# Fitting a helical minibinder to an ABM domain

How does a small protein hold on to a pair of helices whose surface mixes oily and charged side chains? At this site, isoleucine, proline, methionine and alanine lie among lysines, an arginine and a glutamate. A binder has to cover the nonpolar parts while leaving the charges with either water or a suitable partner.

The target is an ABM domain-containing protein from Sphingomonadales, possibly a single domain of it: MISTIVRFKLAPGETHEEALEEIKKTIPIYQAAAPALIRKAIHLDAEAGVGRSIYLWADRASAEAFFARASEMIKAKTGHAPDVEYLDCDIVVDNQSGDVIFN

The starting binder is a helical design of 78 residues: SQLERNVAIGKKELAILKRKLAEATGDPKATMTQIFSLEAVIEAHEQFLETAKTDSSEATVERGEQLQEIFRTVMAQQ

Predicted structure:
Amino acid sequence: MISTIVRFKLAPGETHEEALEEIKKTIPIYQAAAPALIRKAIHLDAEAGVGRSIYLWADRASAEAFFARASEMIKAKTGHAPDVEYLDCDIVVDNQSGDVIFN
Amino acid sequence: SQLERNVAIGKKELAILKRKLAEATGDPKATMTQIFSLEAVIEAHEQFLETAKTDSSEATVERGEQLQEIFRTVMAQQ
Repeated sequence: MISTIVRFKLAPGETHEEALEEIKKTIPIYQAAAPALIRKAIHLDAEAGVGRSIYLWADRASAEAFFARASEMIKAKTGHAPDVEYLDCDIVVDNQSGDVIFN
Repeated sequence: SQLERNVAIGKKELAILKRKLAEATGDPKATMTQIFSLEAVIEAHEQFLETAKTDSSEATVERGEQLQEIFRTVMAQQ
């Protein structure tokens, strides 16, 4: 498993509500990325003009393929390529499933 | 199957959206998001159709139902 942290800029002058409505339209993309995309959390800070998404992936190849395409589209939409950090997951504790995964 | 029909319908819509982007009609940022969403859903359908050839589990059946709902959602955004 691998985690990714994605940092991105909001469009200039974009409000929290505007950014949230645009992000809601992307939910089908993440649902379609299952089962390789296990979980995604999206955090917005409109006052700072930034966002952060935290992903959990089944494997690195799936994450890399997703971001190869997604980075192109995010840059085209916002004018800035996202900052993507890849973090190997040593342990996953998932209380919803009751699973503990050692990698 | 319905998922095979969804792929065919989706590819036709994708060609329309790509032409719309190339001809600079409408809002290009909205059109790019629509293209990305539809490409993701088509790919998920194609991967599922391959998996379902050899897997009839309850989880696979549930995934097929989810893909139908995802497709309806994306097409309604067009």

Every structure and every effect on binding described here comes from computation, with no experimental measurement. Each variant is built from the best design so far, called the template, and compared with it. The swaps are all in the binder, which initially meets the target through its second and third helices.

## Phenylalanine 36 to leucine, isoleucine 70 to alanine

Phe36 rests against the target's Ile29, Arg69, Ala70 and Met73, while Ile70 covers its Pro28 and Gln31. What happens when both become smaller?

Prediction: The modelled interaction gets weaker, and the template stays. The variant has no reliable placement on the target. Both swaps remove nonpolar surface, a plausible cause, though their effects cannot be separated.

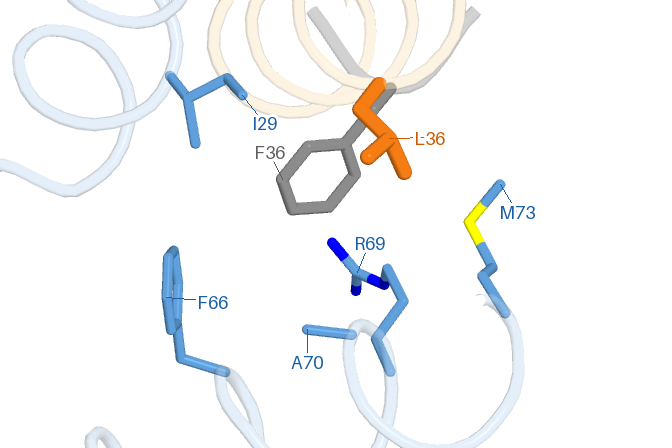
Phenylalanine 36 to leucine, with the old side chain gray, the new one orange, and target residues Ile29, Phe66, Arg69, Ala70 and Met73 blue. Each close-up shows one of several predicted models, with close polar atoms joined by dashes; the description keeps to bonds found in a majority of the models.

## Threonine 33 to methionine, leucine 38 to phenylalanine

Thr33 hydrogen-bonds to the target's Lys77, and Leu38 has no lasting target contact. How do two larger, nonpolar side chains fare?

Prediction: The variant is a better predicted binder and becomes the template. Met33 gives up the hydrogen bond and lies against the target's Thr26, Ile29 and Met73. The binder's Phe36 also reaches target Phe66, while its Ser37 slips back from Ile29. Phe38 makes no steady contact, so methionine's nonpolar reach is the likelier explanation, although neither swap is tested alone.

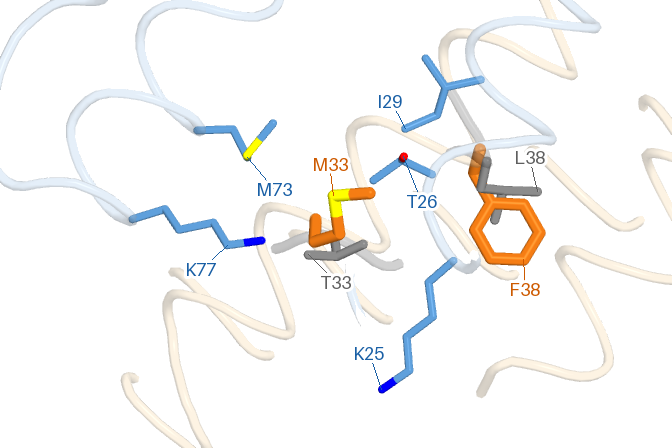
Threonine 33 to methionine and leucine 38 to phenylalanine, with target Lys25, Thr26, Ile29, Met73 and Lys77.

## Lysine 29 to alanine

In this template, the binder's Lys29 leans on the target's Ala76 and Lys77. What does cutting it back to a methyl group do?

Prediction: The swap is predicted to be advantageous and is carried forward. Ala29 touches the same residues, and removing a positive charge beside Lys77 may relieve repulsion. Nearby, the binder's Met32 reaches target Glu72, and Met33 trades target Thr26 for Lys25. A salt bridge from binder Glu43 to target Arg69 disappears.

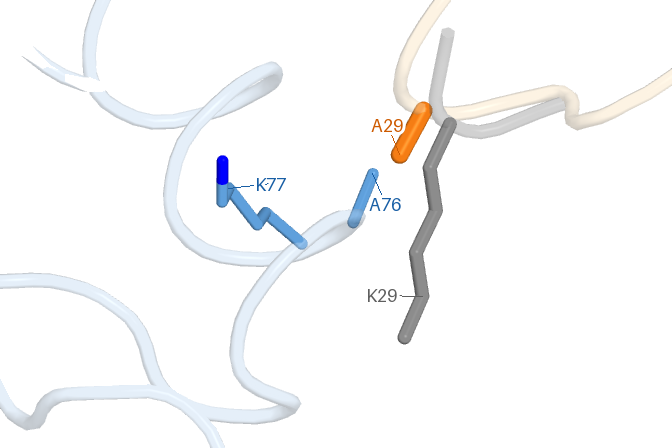
Lysine 29 to alanine beside target Ala76 and Lys77.

## Serine 37 to alanine

Ser37 only grazes the target's Ile29. Does it matter whether this small side chain carries a hydroxyl?

Prediction: The swap is predicted to be tolerated, with no clear change, so the template keeps serine. Ala37 does settle against Ile29, but the added contact is presumably too small to count.

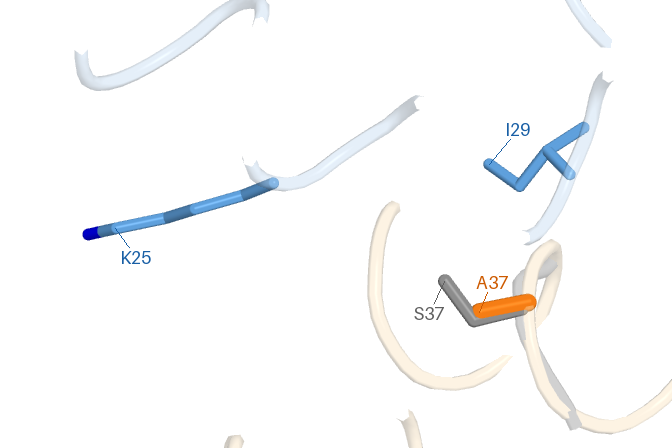
Serine 37 to alanine near target Lys25 and Ile29.

## Alanine 40 to glycine, glutamine 66 to aspartate

The binder's Ala40 sits on target Ile29, and its Gln66 brushes target Gln31. What follows from shortening both?

Prediction: This is a large predicted loss, and neither swap is kept. No dependable bound arrangement emerges. Glycine removes the methyl group that met Ile29, and both new residues favor helices less than the old ones, so either could be responsible.

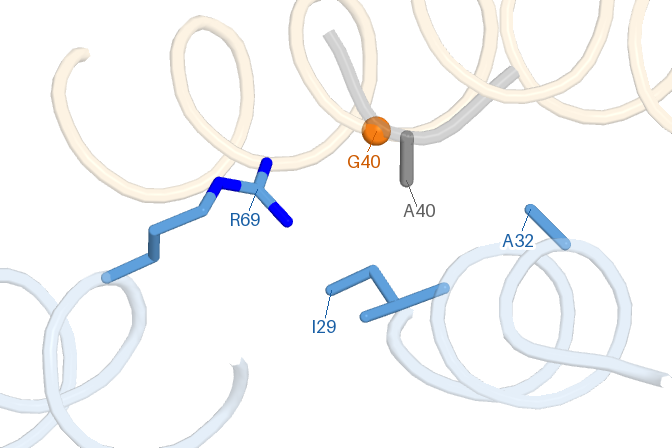
Alanine 40 to glycine, with target Ile29, Ala32 and Arg69.

## Serine 37 to valine, alanine 40 to proline

Both positions face the target's Ile29, Ser37 loosely and Ala40 more closely. How do a branched side chain and a ring fit here?

Prediction: The variant is a poorer predicted binder and is set aside. Both new residues touch Ile29, but contacts shift around them. The binder's Val41 gains target Pro28, Glu43 regains Arg69, and Met33 moves from Lys25 back to Thr26. Meanwhile, binder Ala29 loses Ala76 and Met32 loses Glu72. Proline cannot donate a backbone hydrogen bond and may distort the helix, though valine could contribute too.

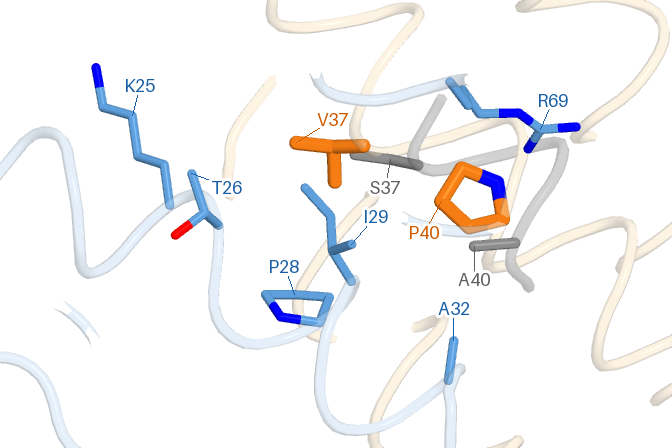
Alanine 40 to proline and serine 37 to valine, with target Lys25, Thr26, Pro28, Ile29, Ala32 and Arg69.

## Glutamate 58 to proline

Glu58, early in the binder's third helix, makes no steady target contact. What does proline do in this setting?

Prediction: Predicted binding is essentially unchanged, and the template stands. Pro58 is also clear of the target. Helices often accept proline near their start, which may apply here.

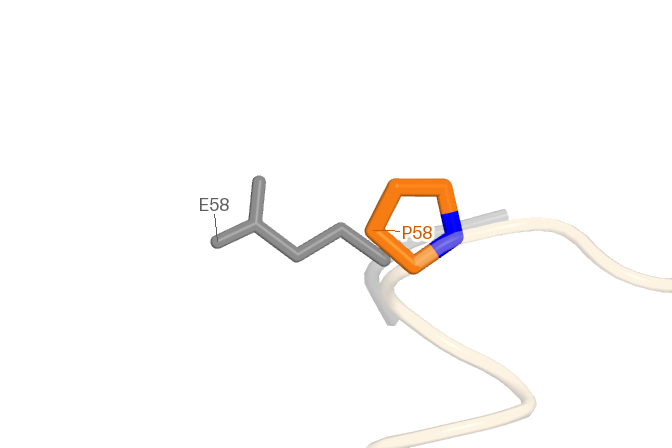
Glutamate 58 to proline, with no target residue close enough to draw.

## Glutamine 68 to isoleucine

Gln68 lies further along that helix, also without a regular target partner. Does a nonpolar side chain make a difference?

Prediction: The swap is tolerated in the model, with no gain, and is not adopted. Ile68 finds no partner either, so its nonpolar surface probably adds nothing to the interface.

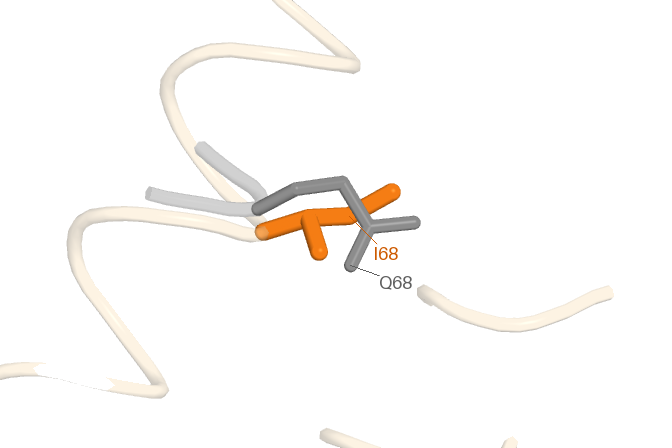
Glutamine 68 to isoleucine, with no target residue within drawing range.

## Glutamate 39 to aspartate, arginine 63 to leucine

Glu39 forms a salt bridge with the target's Arg69. Arg63 hydrogen-bonds to the backbone of target Gln31, Ala32 and Ala34, and rests against Ala34. How does the binder respond to a shorter acid and an uncharged side chain?

Prediction: The modelled interaction gets much weaker, so the template is retained. The variant cannot be placed with confidence. Leucine's side chain offers no hydrogen bonds, and aspartate may fall short of Arg69. Either or both could explain the result.

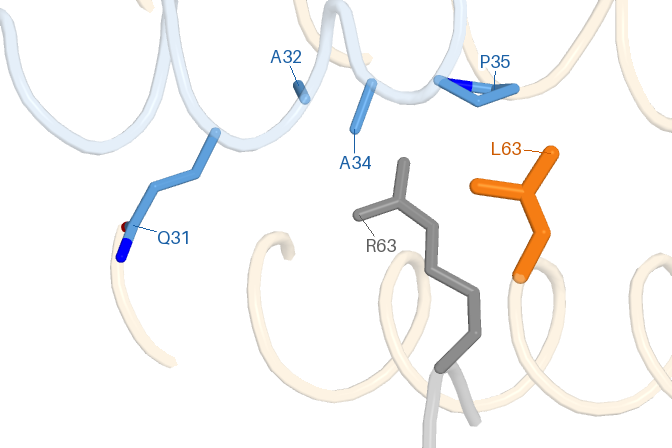
Arginine 63 to leucine, with target Gln31, Ala32, Ala34 and Pro35.

## Glutamate 39 to glycine, alanine 40 to leucine

Glu39 pairs with target Arg69, and its neighbor Ala40 touches target Ile29. What if side-chain bulk moves from one position to the next?

Prediction: The pair is predicted to be severely damaging and is dropped. Gly39 offers Arg69 only a backbone hydrogen bond, while Leu40 spreads across the target's Ile29, Phe66 and Arg69. Binder Ser37 gains Ile29 and Glu43 bridges to Arg69, but Ala29 leaves Ala76 and Lys77, and Met33 leaves Lys25. Leucine may be wedging the helix away, with the loss of Glu39 another possible cause.

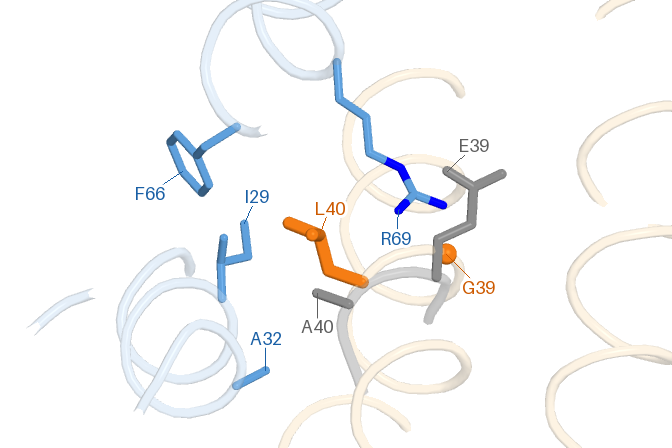
Alanine 40 to leucine and glutamate 39 to glycine, with target Ile29, Ala32, Phe66 and Arg69.

## Alanine 40 to lysine, arginine 63 to histidine

Ala40 meets the target's Ile29, and Arg63 engages its backbone at Gln31, Ala32 and Ala34. How do lysine and histidine serve in these roles?

Prediction: The variant is a far poorer predicted binder, and the template holds. Its position on the target is uncertain. Lysine would bring bulk and charge beside Ile29, and histidine lacks arginine's reach, but neither effect is isolated.

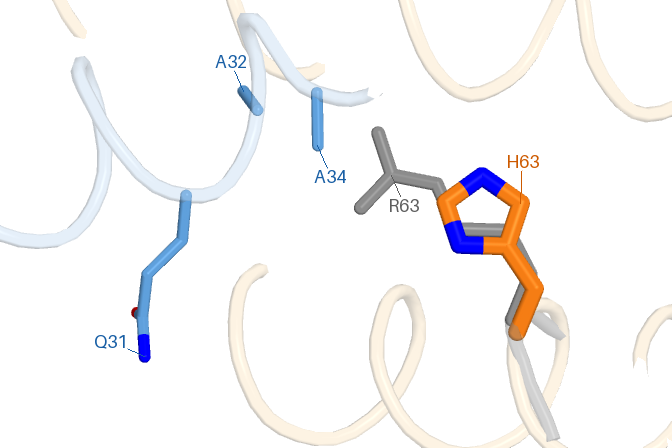
Arginine 63 to histidine, with the variant laid onto the earlier design's pose beside target Gln31, Ala32 and Ala34.

## Glutamine 77 to serine

In the template, Gln77 lies against the target's Lys25 and hydrogen-bonds to its backbone. What changes with a shorter polar residue?

Prediction: The result is a predicted loss, so glutamine stays. Ser77 has no steady target contact. Its hydroxyl can form hydrogen bonds, but it apparently cannot span this gap.

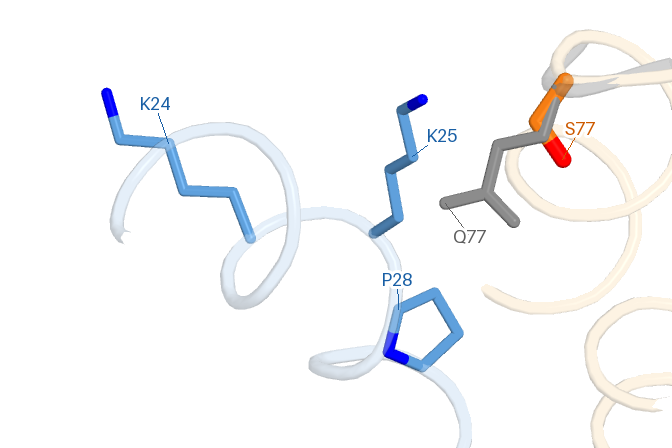
Glutamine 77 to serine near target Lys24, Lys25 and Pro28.

## Leucine 21 to lysine, methionine 32 to isoleucine

Leu21, in the first helix, has no lasting target contact, while Met32 touches the target's Glu72 and Ala76. What comes of adding a charge at one and a branch at the other?

Prediction: The modelled interaction gets stronger, and this variant becomes the template. Lys21 forms a salt bridge with Glu72, bringing the first helix into the interface. Ile32 keeps Glu72 and exchanges Ala76 for target Met73. Charge pairing and nonpolar fit may both help, and their shares are unknown.

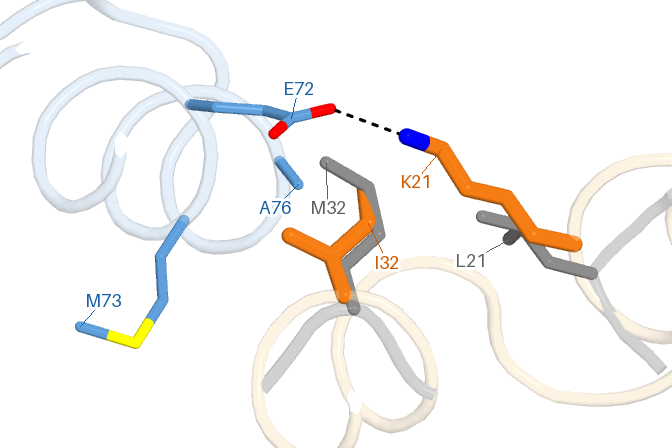
Methionine 32 to isoleucine and leucine 21 to lysine, with target Glu72, Met73 and Ala76.

## Serine 37 to alanine, glutamine 78 to leucine

Ser37 still just skims target Ile29, and the terminal Gln78 has no regular partner. What do nonpolar replacements do on the new template?

Prediction: Modelled binding stays about level, and neither swap is kept. Ala37 meets Ile29, Leu78 stays unengaged, and binder Met33 loses target Lys25. These small changes may offset each other.

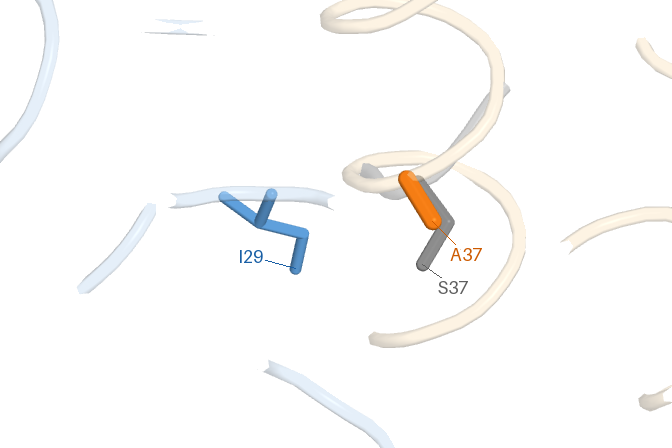
Serine 37 to alanine beside target Ile29.

## Serine 37 to alanine, histidine 45 to methionine

Ser37 is at the edge of contact with target Ile29, and His45 has no steady hold on the target. How does this pairing compare?

Prediction: It is predicted to be tolerated, without displacing the template. Ala37 touches Ile29, while Met45 finds no target surface to cover.

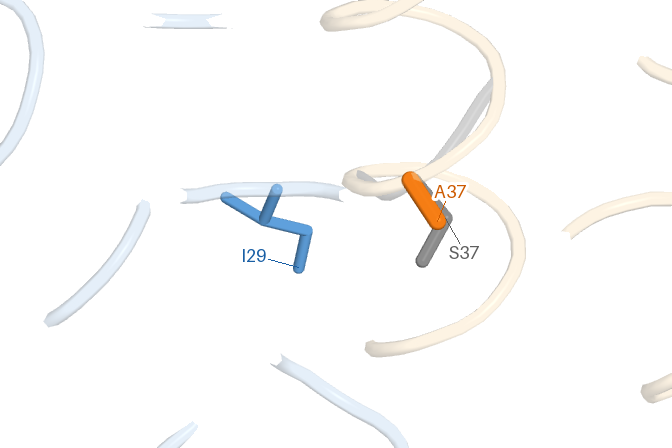
Serine 37 to alanine, shown with the target's Ile29.

## Serine 37 to alanine, leucine 49 to isoleucine

Ser37 lightly meets target Ile29, whereas Leu49 lies outside the interface. Does moving leucine's branch point alongside the alanine swap matter?

Prediction: There is no clear predicted gain or loss, and the template remains. Ala37 makes its usual Ile29 contact, and Ile49 stays off the target.

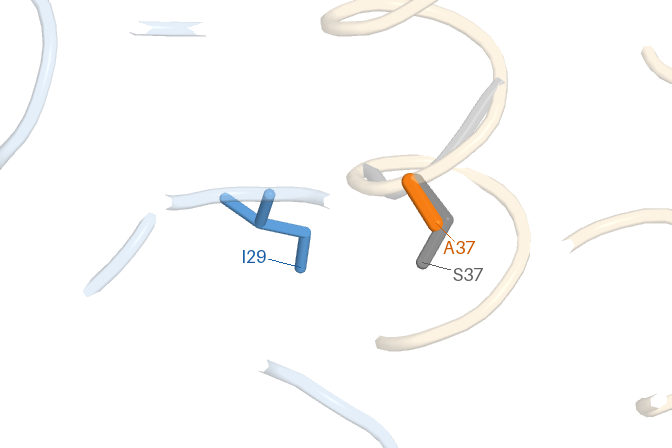
Target Ile29 next to the swap of serine 37 to alanine.

## Serine 37 to alanine, glutamate 69 to arginine

Ser37 grazes target Ile29, and the binder's Glu69 has no consistent target partner. What does including a charge reversal do?

Prediction: The variant is an equally good predicted binder, or nearly so, and is not carried forward. Ala37 rests on Ile29. The binder's new Arg69 pairs with nothing on the target, which probably explains why its charge matters little.

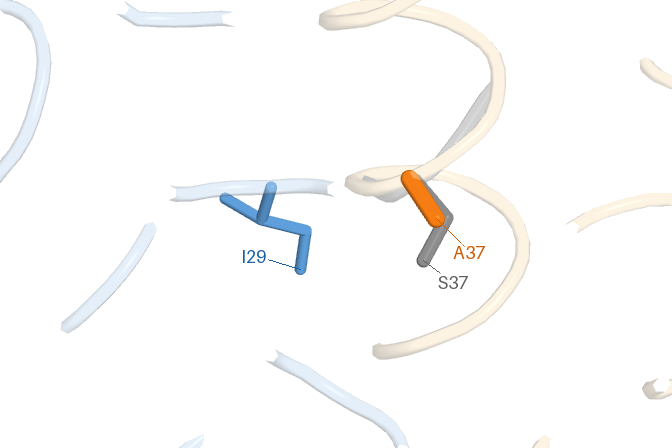
A close-up of serine 37 to alanine and target Ile29.

## Leucine 49 to isoleucine, valine 61 to isoleucine

Neither Leu49 nor Val61 regularly touches the target. Does reshaping these nonpolar side chains affect the interface?

Prediction: The modelled interaction is much the same, so the template is unchanged. Neither isoleucine engages the target, and the binder appears to accommodate both.

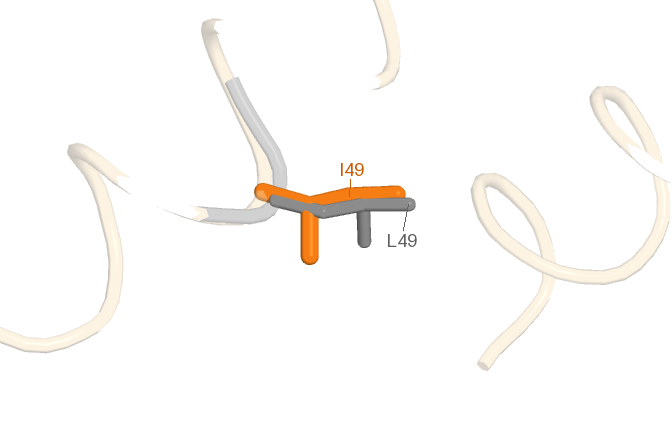
Leucine 49 to isoleucine, with no target residue near enough to show.

## The resulting design

The best design carries leucine 21 to lysine, lysine 29 to alanine, methionine 32 to isoleucine, threonine 33 to methionine and leucine 38 to phenylalanine. It is a far better predicted binder than the start, with a confidently modelled interface.

Its sequence is: SQLERNVAIGKKELAILKRKKAEATGDPAATIMQIFSFEAVIEAHEQFLETAKTDSSEATVERGEQLQEIFRTVMAQQ

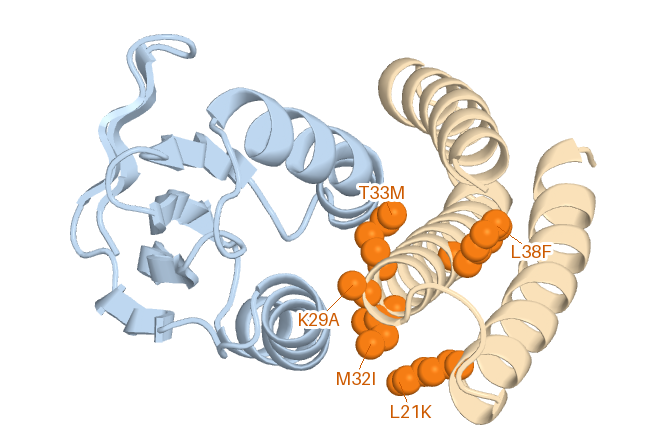
The final complex, with the target pale blue, the binder pale orange, and side chains that differ from the start as orange spheres.

## What this target wants from a binder

The predictions favor a nonpolar core over the target's Ile29 and Met73. The binder's Phe36 spans both and reaches Phe66, while Ile32 and Met33 add to the cover on Met73. From the third helix, Ile70, Thr73 and Val74 lie against target Pro28.

Small residues are favored beside that core. Alanine at binder position 29 is predicted to do better than lysine next to target Lys77. Ala40 sits on Ile29 and Ala44 on target Ala32. Every variant that replaces Ala40 is a predicted loss, although each carries a second swap.

Around the rim, the models favor long polar side chains that reach a partner: binder Lys21 to target Glu72, Glu39 to Arg69, Arg63 to the backbone at Gln31, Ala32 and Ala34, and Gln77 to the backbone of Lys25. Only Gln77 is tested on its own.

The predictions argue against shortening those polar side chains, shrinking Phe36 and Ile70 together, or putting glycine, proline or a bulky residue at position 40. They offer little reason to swap Ser37 for alanine, or to make swaps that reach no target partner.